Engineer: The target is a YopX family protein from Campylobacter: MREIKFRAWLESLQVMVFVHKIEFLDGRNYKIFFKNLQNGEYIDCALAPSSLISRSSAKGDRFVLMQYTGEVDQNGIEICEGDVVISYDTDALPGDEGIIVFQEGALGFLSDEKEFFPFTDTPAGSMDIVGNIHKNPGFLLEKKNERN

The starting design is a 70-residue minibinder: SNYTAEEIVESAIETLLENIEYFEEQEDALHDHIKAVADRARERGATPEDLVAYHGRIVKAYKEGREARQ

Structure prediction before any mutation:
Amino acid sequence: MREIKFRAWLESLQVMVFVHKIEFLDGRNYKIFFKNLQNGEYIDCALAPSSLISRSSAKGDRFVLMQYTGEVDQNGIEICEGDVVISYDTDALPGDEGIIVFQEGALGFLSDEKEFFPFTDTPAGSMDIVGNIHKNPGFLLEKKNERN
Amino acid sequence: SNYTAEEIVESAIETLLENIEYFEEQEDALHDHIKAVADRARERGATPEDLVAYHGRIVKAYKEGREARQ
């Protein structure tokens, strides 16, 4: 059974946090809650994610919410949206680098050549997490558009 | 002129409480304010755990200050 878990990149702090609670306010706005490790208090960040409502109407602090996939990599580390992984599905070395995304209605691997493979087509157990797009922005995120 | 991370956080809270209407009305005001605190505190050696704790203090003080103005 897949656990339902999230992490968030707090844009102002440039820090990744584990999300302990999500409170939906009016179907357009929501809060996330994450823990202050010094005193155990929950901290709220009342900001609408860009995927649900216009950012021009958002107030408060900004974050990017990411869903854990319910899969683990070859080392037993839980895989989450935005992770940068190397896939060894073909047994070819050095493997194929890509990112974990939600696309075409599924969670899966997006290669640096922009081909998408849902987890049903490429097993998570053949992957190795090497970073994520927020802490490691120099990875596959910076596309060079050679058109024009 | 080297403020400690604690002094930076306390000054940030004071600024928020003195300007609550501005922070309530301007879309990026709170984000930009917290980012400035985080950048300055990081320069003073604040860890990610410290920054999360500072965020909690700032947001709590702001929220309480808004409620007190009713």

How does it sit?

Analyst: All structures and binding outcomes here are computed, not measured. The binder mainly uses its second and third helices. Its Ala38, Pro48, Leu51, Val52 and His55 cover a hydrophobic patch formed by target Leu13, Val15 and Phe34. Binder Asp28 and Lys63 form salt bridges with target Arg62 and Asp44, respectively.

Engineer: What does I34Y/H55T/G56E do in the binder?

Analyst: Ile34 rests on target Ser12, His55 meets target Leu13 and Phe34 and hydrogen-bonds to Asp61, and Gly56 grazes target Ile43. The variant is predicted to impair binding severely. It docks differently, with Tyr34 bonding to the backbone of target Val130, while Thr55 and Glu56 find no lasting partner. Threonine may be too short to replace histidine.

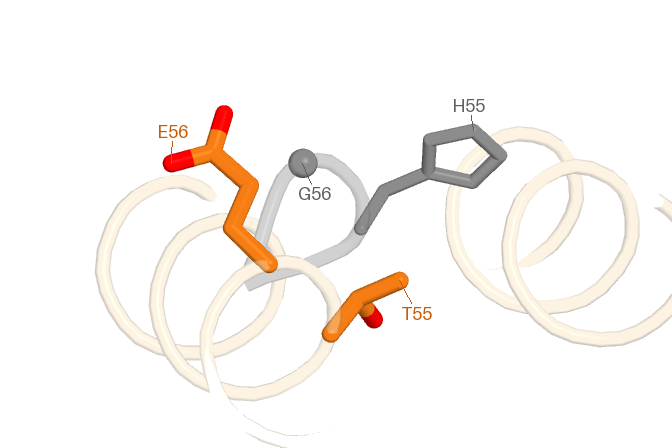
H55T/G56E, with the old binder overlaid on the new pose, old side chains gray and new ones orange; target residues, blue elsewhere, are too distant to appear. Each close-up shows one of several predicted models, with close polar atoms joined by dashes; only those that persist from model to model count as bonds in the text.

Engineer: And E27A/V52Y?

Analyst: Glu27, in a binder loop, brushes the target loop around Lys59, and Val52 sits against target Phe34. A much weaker binder is expected, with no reliable placement. Tyrosine may be too bulky for valine's space.

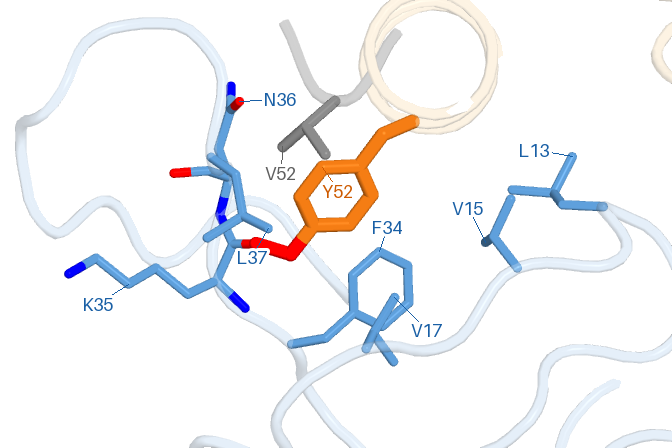
V52Y with target Leu13, Val15 and Phe34.

Engineer: What about H31S/H55Y/K63H?

Analyst: His31 contacts target Glu11, Ser12 and Arg62, His55 links the patch to target Asp61, and Lys63 pairs with target Asp44. Predicted binding is essentially unchanged, so the start remains the running best. Ser31 and Tyr55 both hydrogen-bond to target Asp61, and Tyr55 adds target Ile43 and Cys45 to its packing, but His63 loses the salt bridge. Gains and losses may cancel.

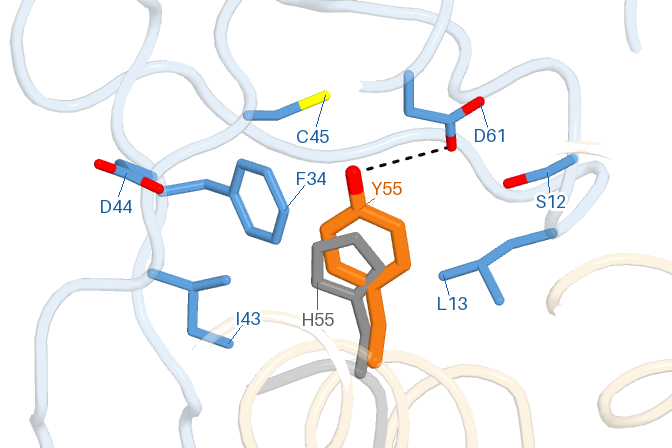
H55Y with target Phe34, Ile43 and Asp61.

Engineer: How does I20E/H31S fare?

Analyst: Ile20 has no regular target partner, while His31 lies against target Glu11, Ser12 and Arg62. The pair is predicted to destabilize the complex greatly, leaving the docking uncertain. Since Ser31 is tolerated in the previous combination, a charge at position 20 may be disturbing the binder's fold.

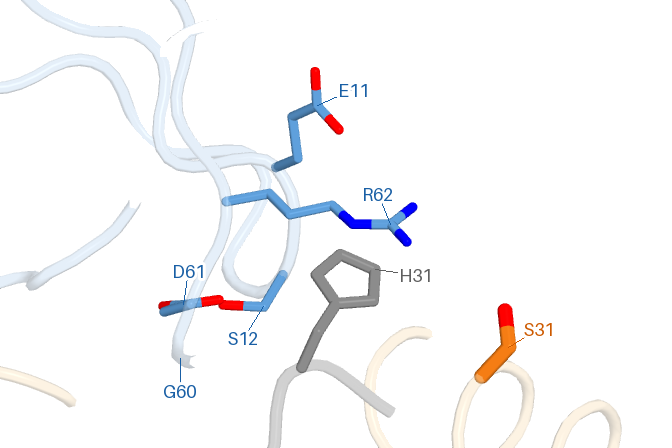
H31S overlaid on the earlier pose, with target Glu11, Ser12 and Arg62.

Engineer: And E27S/V52S?

Analyst: Glu27 skims the target loop, and Val52 covers target Phe34. Binding is predicted to be badly impaired, and no clear arrangement emerges. Small, polar serine probably covers that aromatic ring poorly.

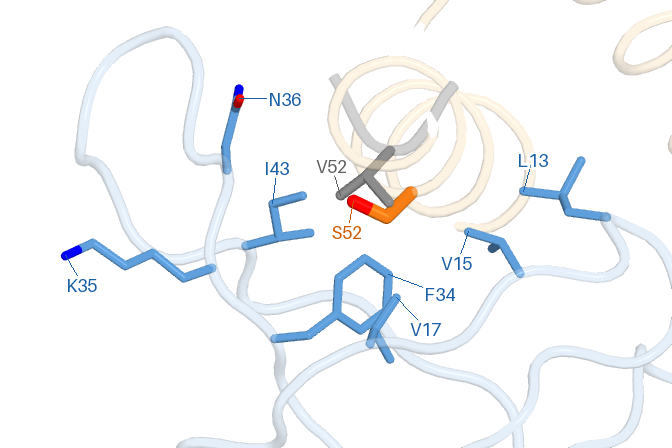
V52S with target Val15, Val17 and Phe34.

Engineer: What happens with E25D/A38P/E49P?

Analyst: Glu25 makes no lasting contact, Ala38 touches target Leu13, and Glu49 lies on target Leu37. This is expected to be a far weaker binder. Its placement is unresolved, plausibly because prolines disrupt backbone hydrogen bonding in the contact helices.

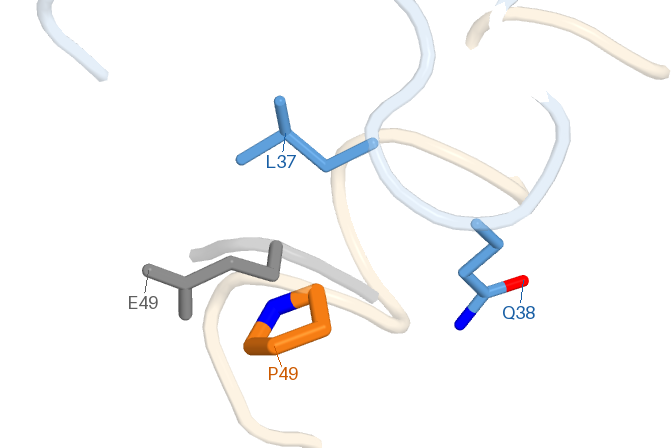
E49P overlaid on the earlier pose, with target Leu37 and Gln38.

Engineer: What about E27A/D28N?

Analyst: Glu27 lightly touches the target loop, and Asp28 pairs with target Arg62. The swaps are predicted to destabilize the complex sharply, with no dependable docking. Asparagine keeps aspartate's size without its charge, so losing the salt bridge is a likely cause.

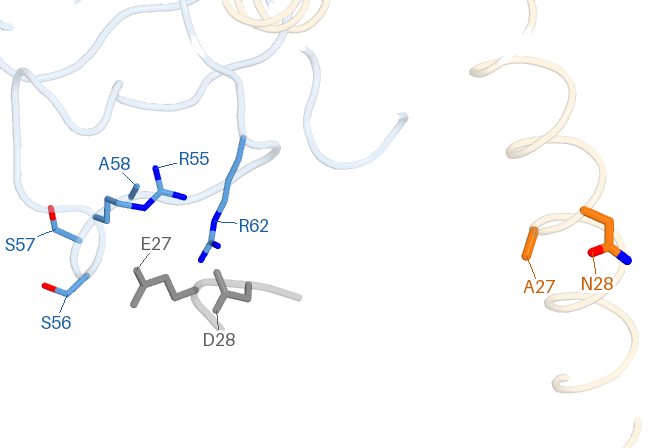
E27A/D28N overlaid on the earlier pose, with target Arg55 and Arg62.

Engineer: And E27T/D28T?

Analyst: The same loop contact and salt bridge are involved. Again, a much weaker binder is expected, without a settled position. Both variants remove two negative charges beside a basic target loop, which may matter, though neither isolates one swap.

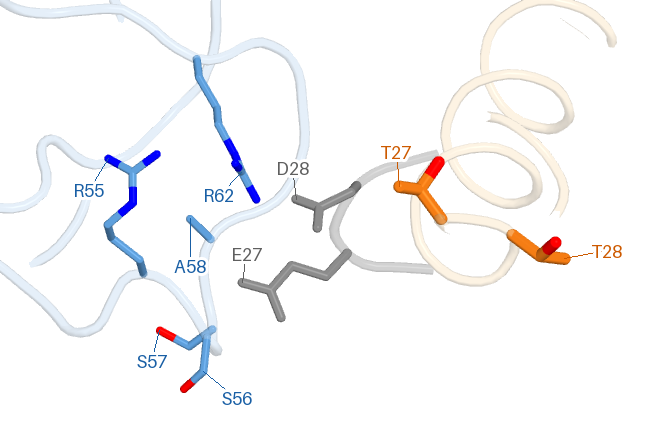
E27T/D28T overlaid on the earlier pose, with target Arg55 and Arg62.

Engineer: What does L30S/H31R/I34H do?

Analyst: Leu30 rests on target Gly60, His31 on target Glu11, Ser12 and Arg62, and Ile34 on target Ser12. The variant is predicted to impair binding heavily, and its contacts cannot be assigned. It may suffer from losing hydrophobic side chains and placing a positive charge near target Arg62.

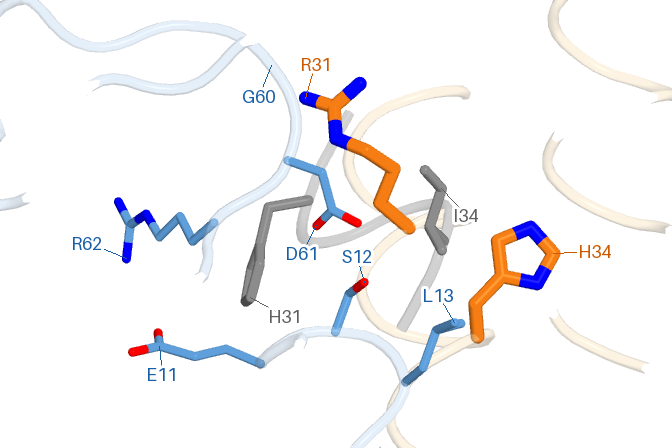
H31R/I34H overlaid on the earlier pose, with target Ser12 and Arg62.

Engineer: How about E24Y/R66V?

Analyst: Glu24 has a backbone hydrogen bond with target Lys59, and Arg66 has no regular partner. The pair is predicted to improve binding and becomes the running best. Tyr24 keeps that bond and Val66 stays off the interface, so their contacts do not explain the gain.

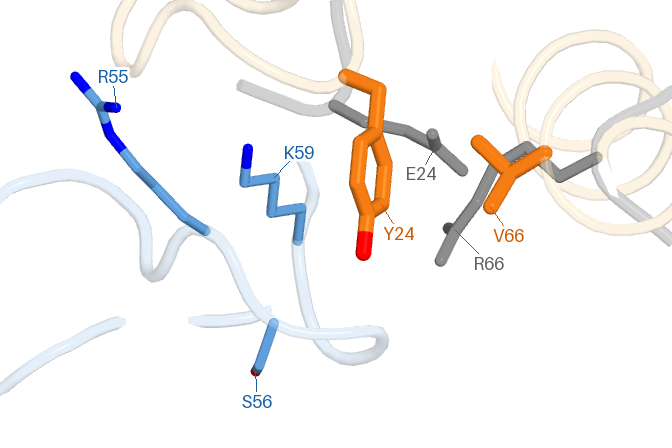
E24Y/R66V with target Arg55, Ser56 and Lys59.

Engineer: From there, what does K35E/H55F do?

Analyst: Lys35 leans on target Ser12, and His55 joins target Leu13, Phe34 and Asp61. The complex is predicted to be greatly destabilized, with no trustworthy placement. Phenylalanine's ring cannot hydrogen-bond to target Asp61, and Glu35 may be repelled by nearby target acids.

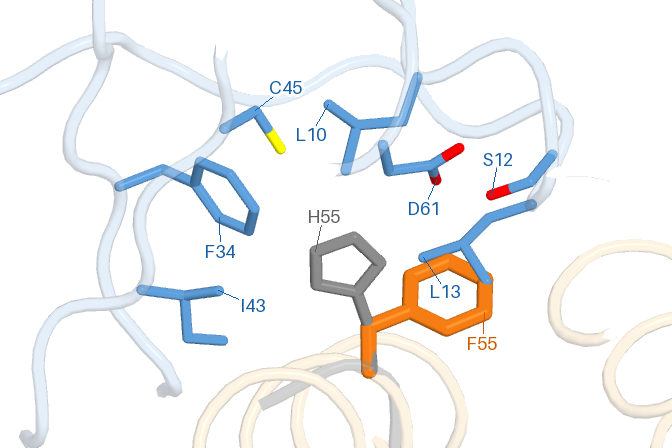
H55F overlaid on the earlier pose, with target Leu13, Phe34 and Asp61.

Engineer: And L16A/Y24G?

Analyst: Leu16 has no lasting target contact, and Tyr24 holds the backbone bond to target Lys59. A far weaker binder is expected. Neither new residue engages the target, and binder Ile34 loses a contact with target Asp61. A smaller side chain and a flexible glycine may loosen the first helix.

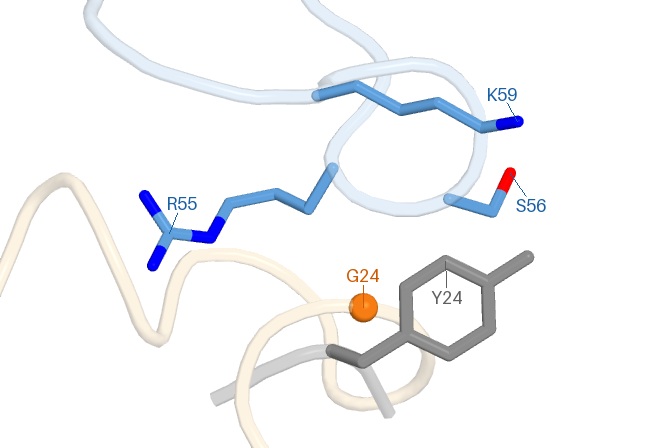
Y24G with target Arg55, Ser56 and Lys59.

Engineer: What about Y24E/H55Y/Y62N?

Analyst: Tyr24 bonds to target Lys59, which Tyr62 grazes, and His55 meets target Leu13, Phe34 and Asp61. This variant is predicted to stabilize the complex and becomes the running best, retaining Val66. Tyr55 keeps histidine's contacts, including the hydrogen bond, and adds packing against target Ile43 and Asp61. The restored Glu24 only brushes target Lys59, Asn62 has no steady partner, and binder Ile34 leaves target Asp61. Tyrosine's reach plausibly helps, but the swaps share the credit.

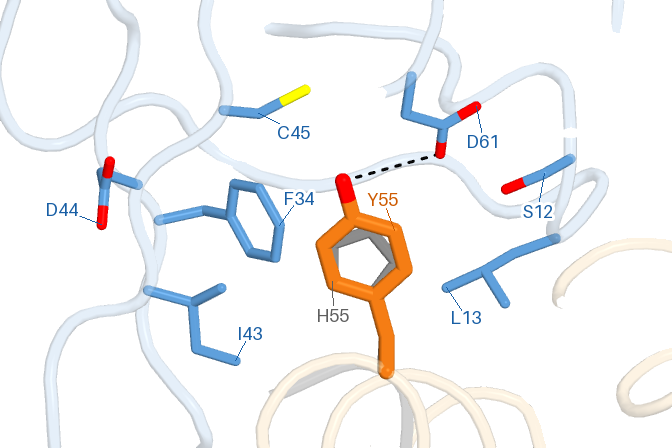
H55Y with target Leu13, Phe34, Ile43 and Asp61.

Engineer: On that design, how does H31Q/R42N/A53Q fare?

Analyst: His31 has its original packing plus a hydrogen bond to target Asp61. Arg42 bonds to the backbone of target Leu13, and Ala53 skims target Asn36 and Gln38. The swaps are predicted to impair binding severely, leaving the docking unclear. Asparagine may be too short to reach that backbone.

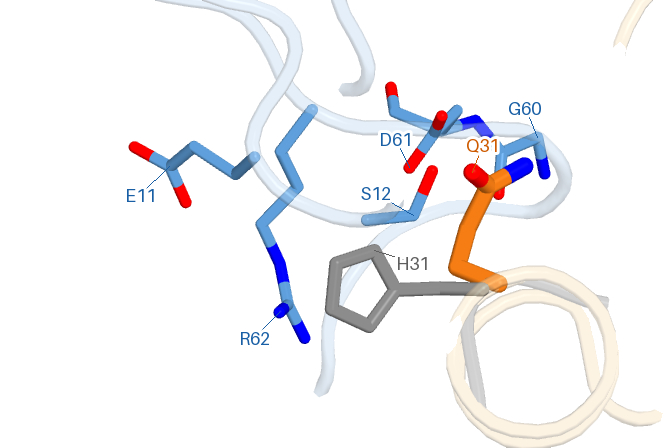
H31Q overlaid on the earlier pose, with target Ser12, Asp61 and Arg62.

Engineer: And D28N/V52T?

Analyst: Asp28 pairs with target Arg62, and Val52 covers target Phe34. The result is expected to be a much weaker binder, with no reliable arrangement. Both swaps roughly preserve shape, suggesting that charge at 28, hydrophobicity at 52, or both matter.

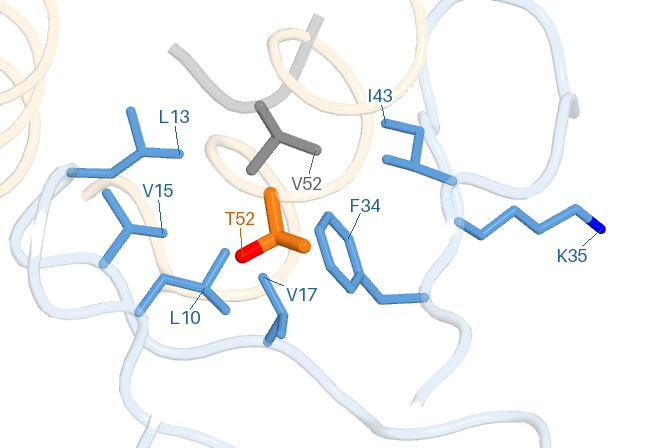
V52T overlaid on the earlier pose, with target Val15 and Phe34.

Engineer: What does E24D/A38K do?

Analyst: Glu24 grazes target Lys59, and Ala38 sits on target Leu13. The pair is predicted to destabilize the complex greatly. Yet Asp24 gains a backbone bond with target Lys59, Lys38 and binder Ile34 contact target Leu13, and binder Arg42 bonds to the backbone of target Gln14. These contacts leave the loss unexplained, though lysine's charge may be costly beside leucine.

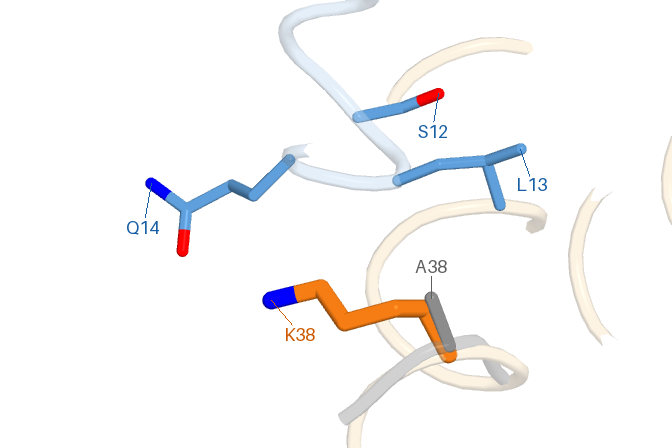
A38K with target Ser12, Leu13 and Gln14.

Engineer: How about H31F/E49R/Y55R?

Analyst: His31 and Tyr55 both bond to target Asp61 alongside their packing, and Glu49 touches target Leu37. The variant is predicted to impair binding. Phe31 and Arg49 preserve their predecessors' packing, but Phe31 loses the hydrogen bond. Arg55 keeps target Leu13 and forms a salt bridge with Asp61 while giving up target Phe34 and Ile43, probably a poor trade.

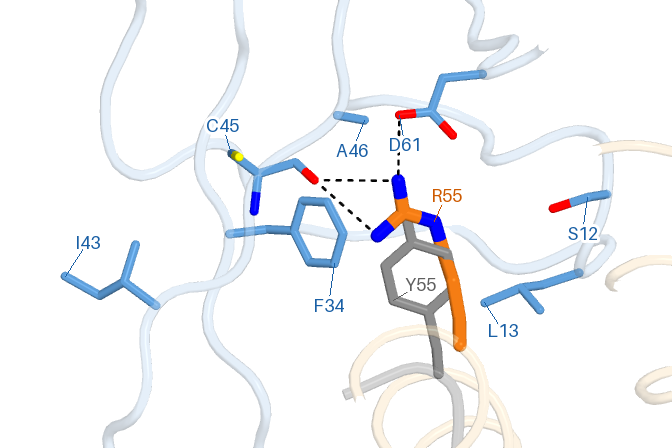
Y55R with target Leu13, Phe34, Ile43 and Asp61.

Engineer: And E27D/A38F/Y55M?

Analyst: Glu27 brushes the target loop, Ala38 meets target Leu13, and Tyr55 spans the patch and target Asp61. A far weaker binder is expected, with its position unresolved. Phenylalanine may crowd target Leu13, and methionine offers neither tyrosine's ring nor its hydroxyl.

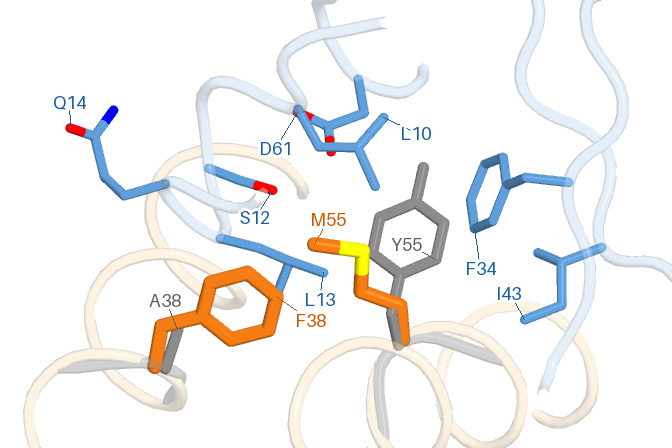
A38F/Y55M overlaid on the earlier pose, with target Leu13, Phe34 and Asp61.

Engineer: What about E25D/H31S?

Analyst: Glu25 skims target Lys59, while His31 contacts target Glu11, Ser12, Asp61 and Arg62. The swaps are predicted to destabilize the complex. Ser31 touches only target Asp61, and although binder Tyr55 picks up target Leu47, that apparently does not make up for histidine's broader coverage.

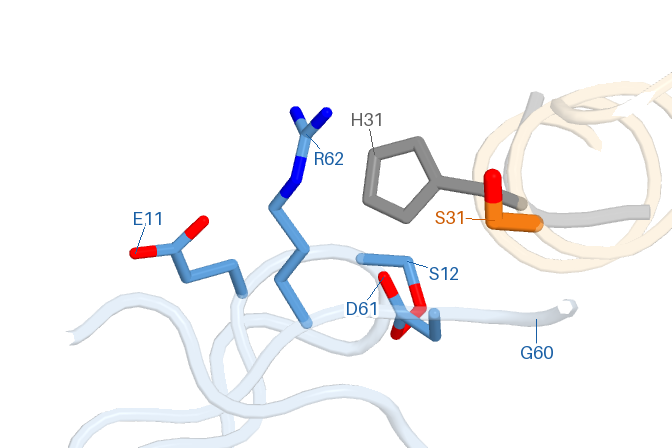
H31S with target Glu11, Ser12, Asp61 and Arg62.

Engineer: Which design is best overall?

Analyst: The one carrying H55Y/Y62N/R66V, with position 24 back to glutamate. Its interface is confidently modelled, and it is expected to be a much stronger binder than the start: SNYTAEEIVESAIETLLENIEYFEEQEDALHDHIKAVADRARERGATPEDLVAYYGRIVKANKEGVEARQ

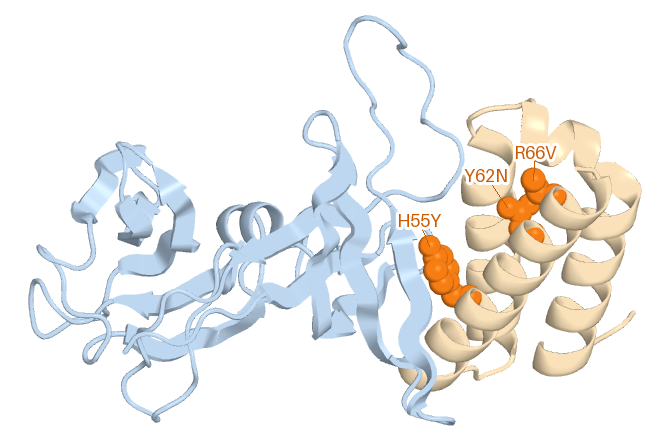
The final complex, with the target pale blue, the binder pale orange and the H55Y/Y62N/R66V side chains as orange spheres.

Engineer: What does this target want from a binder?

Analyst: Every variant combines swaps, so preferences at single positions are inferred. The predictions favor close hydrophobic cover of target Leu13, Val15 and Phe34, supplied by a small Ala38 together with Pro48, Leu51 and Val52. At binder position 55 they favor a ring that can also hydrogen-bond to target Asp61, with tyrosine reaching further than histidine. Binder His31 similarly combines packing with a bond to that aspartate.

Around this center, they favor a negative charge at binder position 28 facing target Arg62, hydrophobic Leu30 and Ile34 against the target loops, and a long donor, Arg42, reaching the backbone of target Leu13. They disfavor bulk at binder position 38, larger or polar residues at 52, new prolines in the contact helices, and stripping hydrophobic side chains from the first helix, even where those do not touch the target.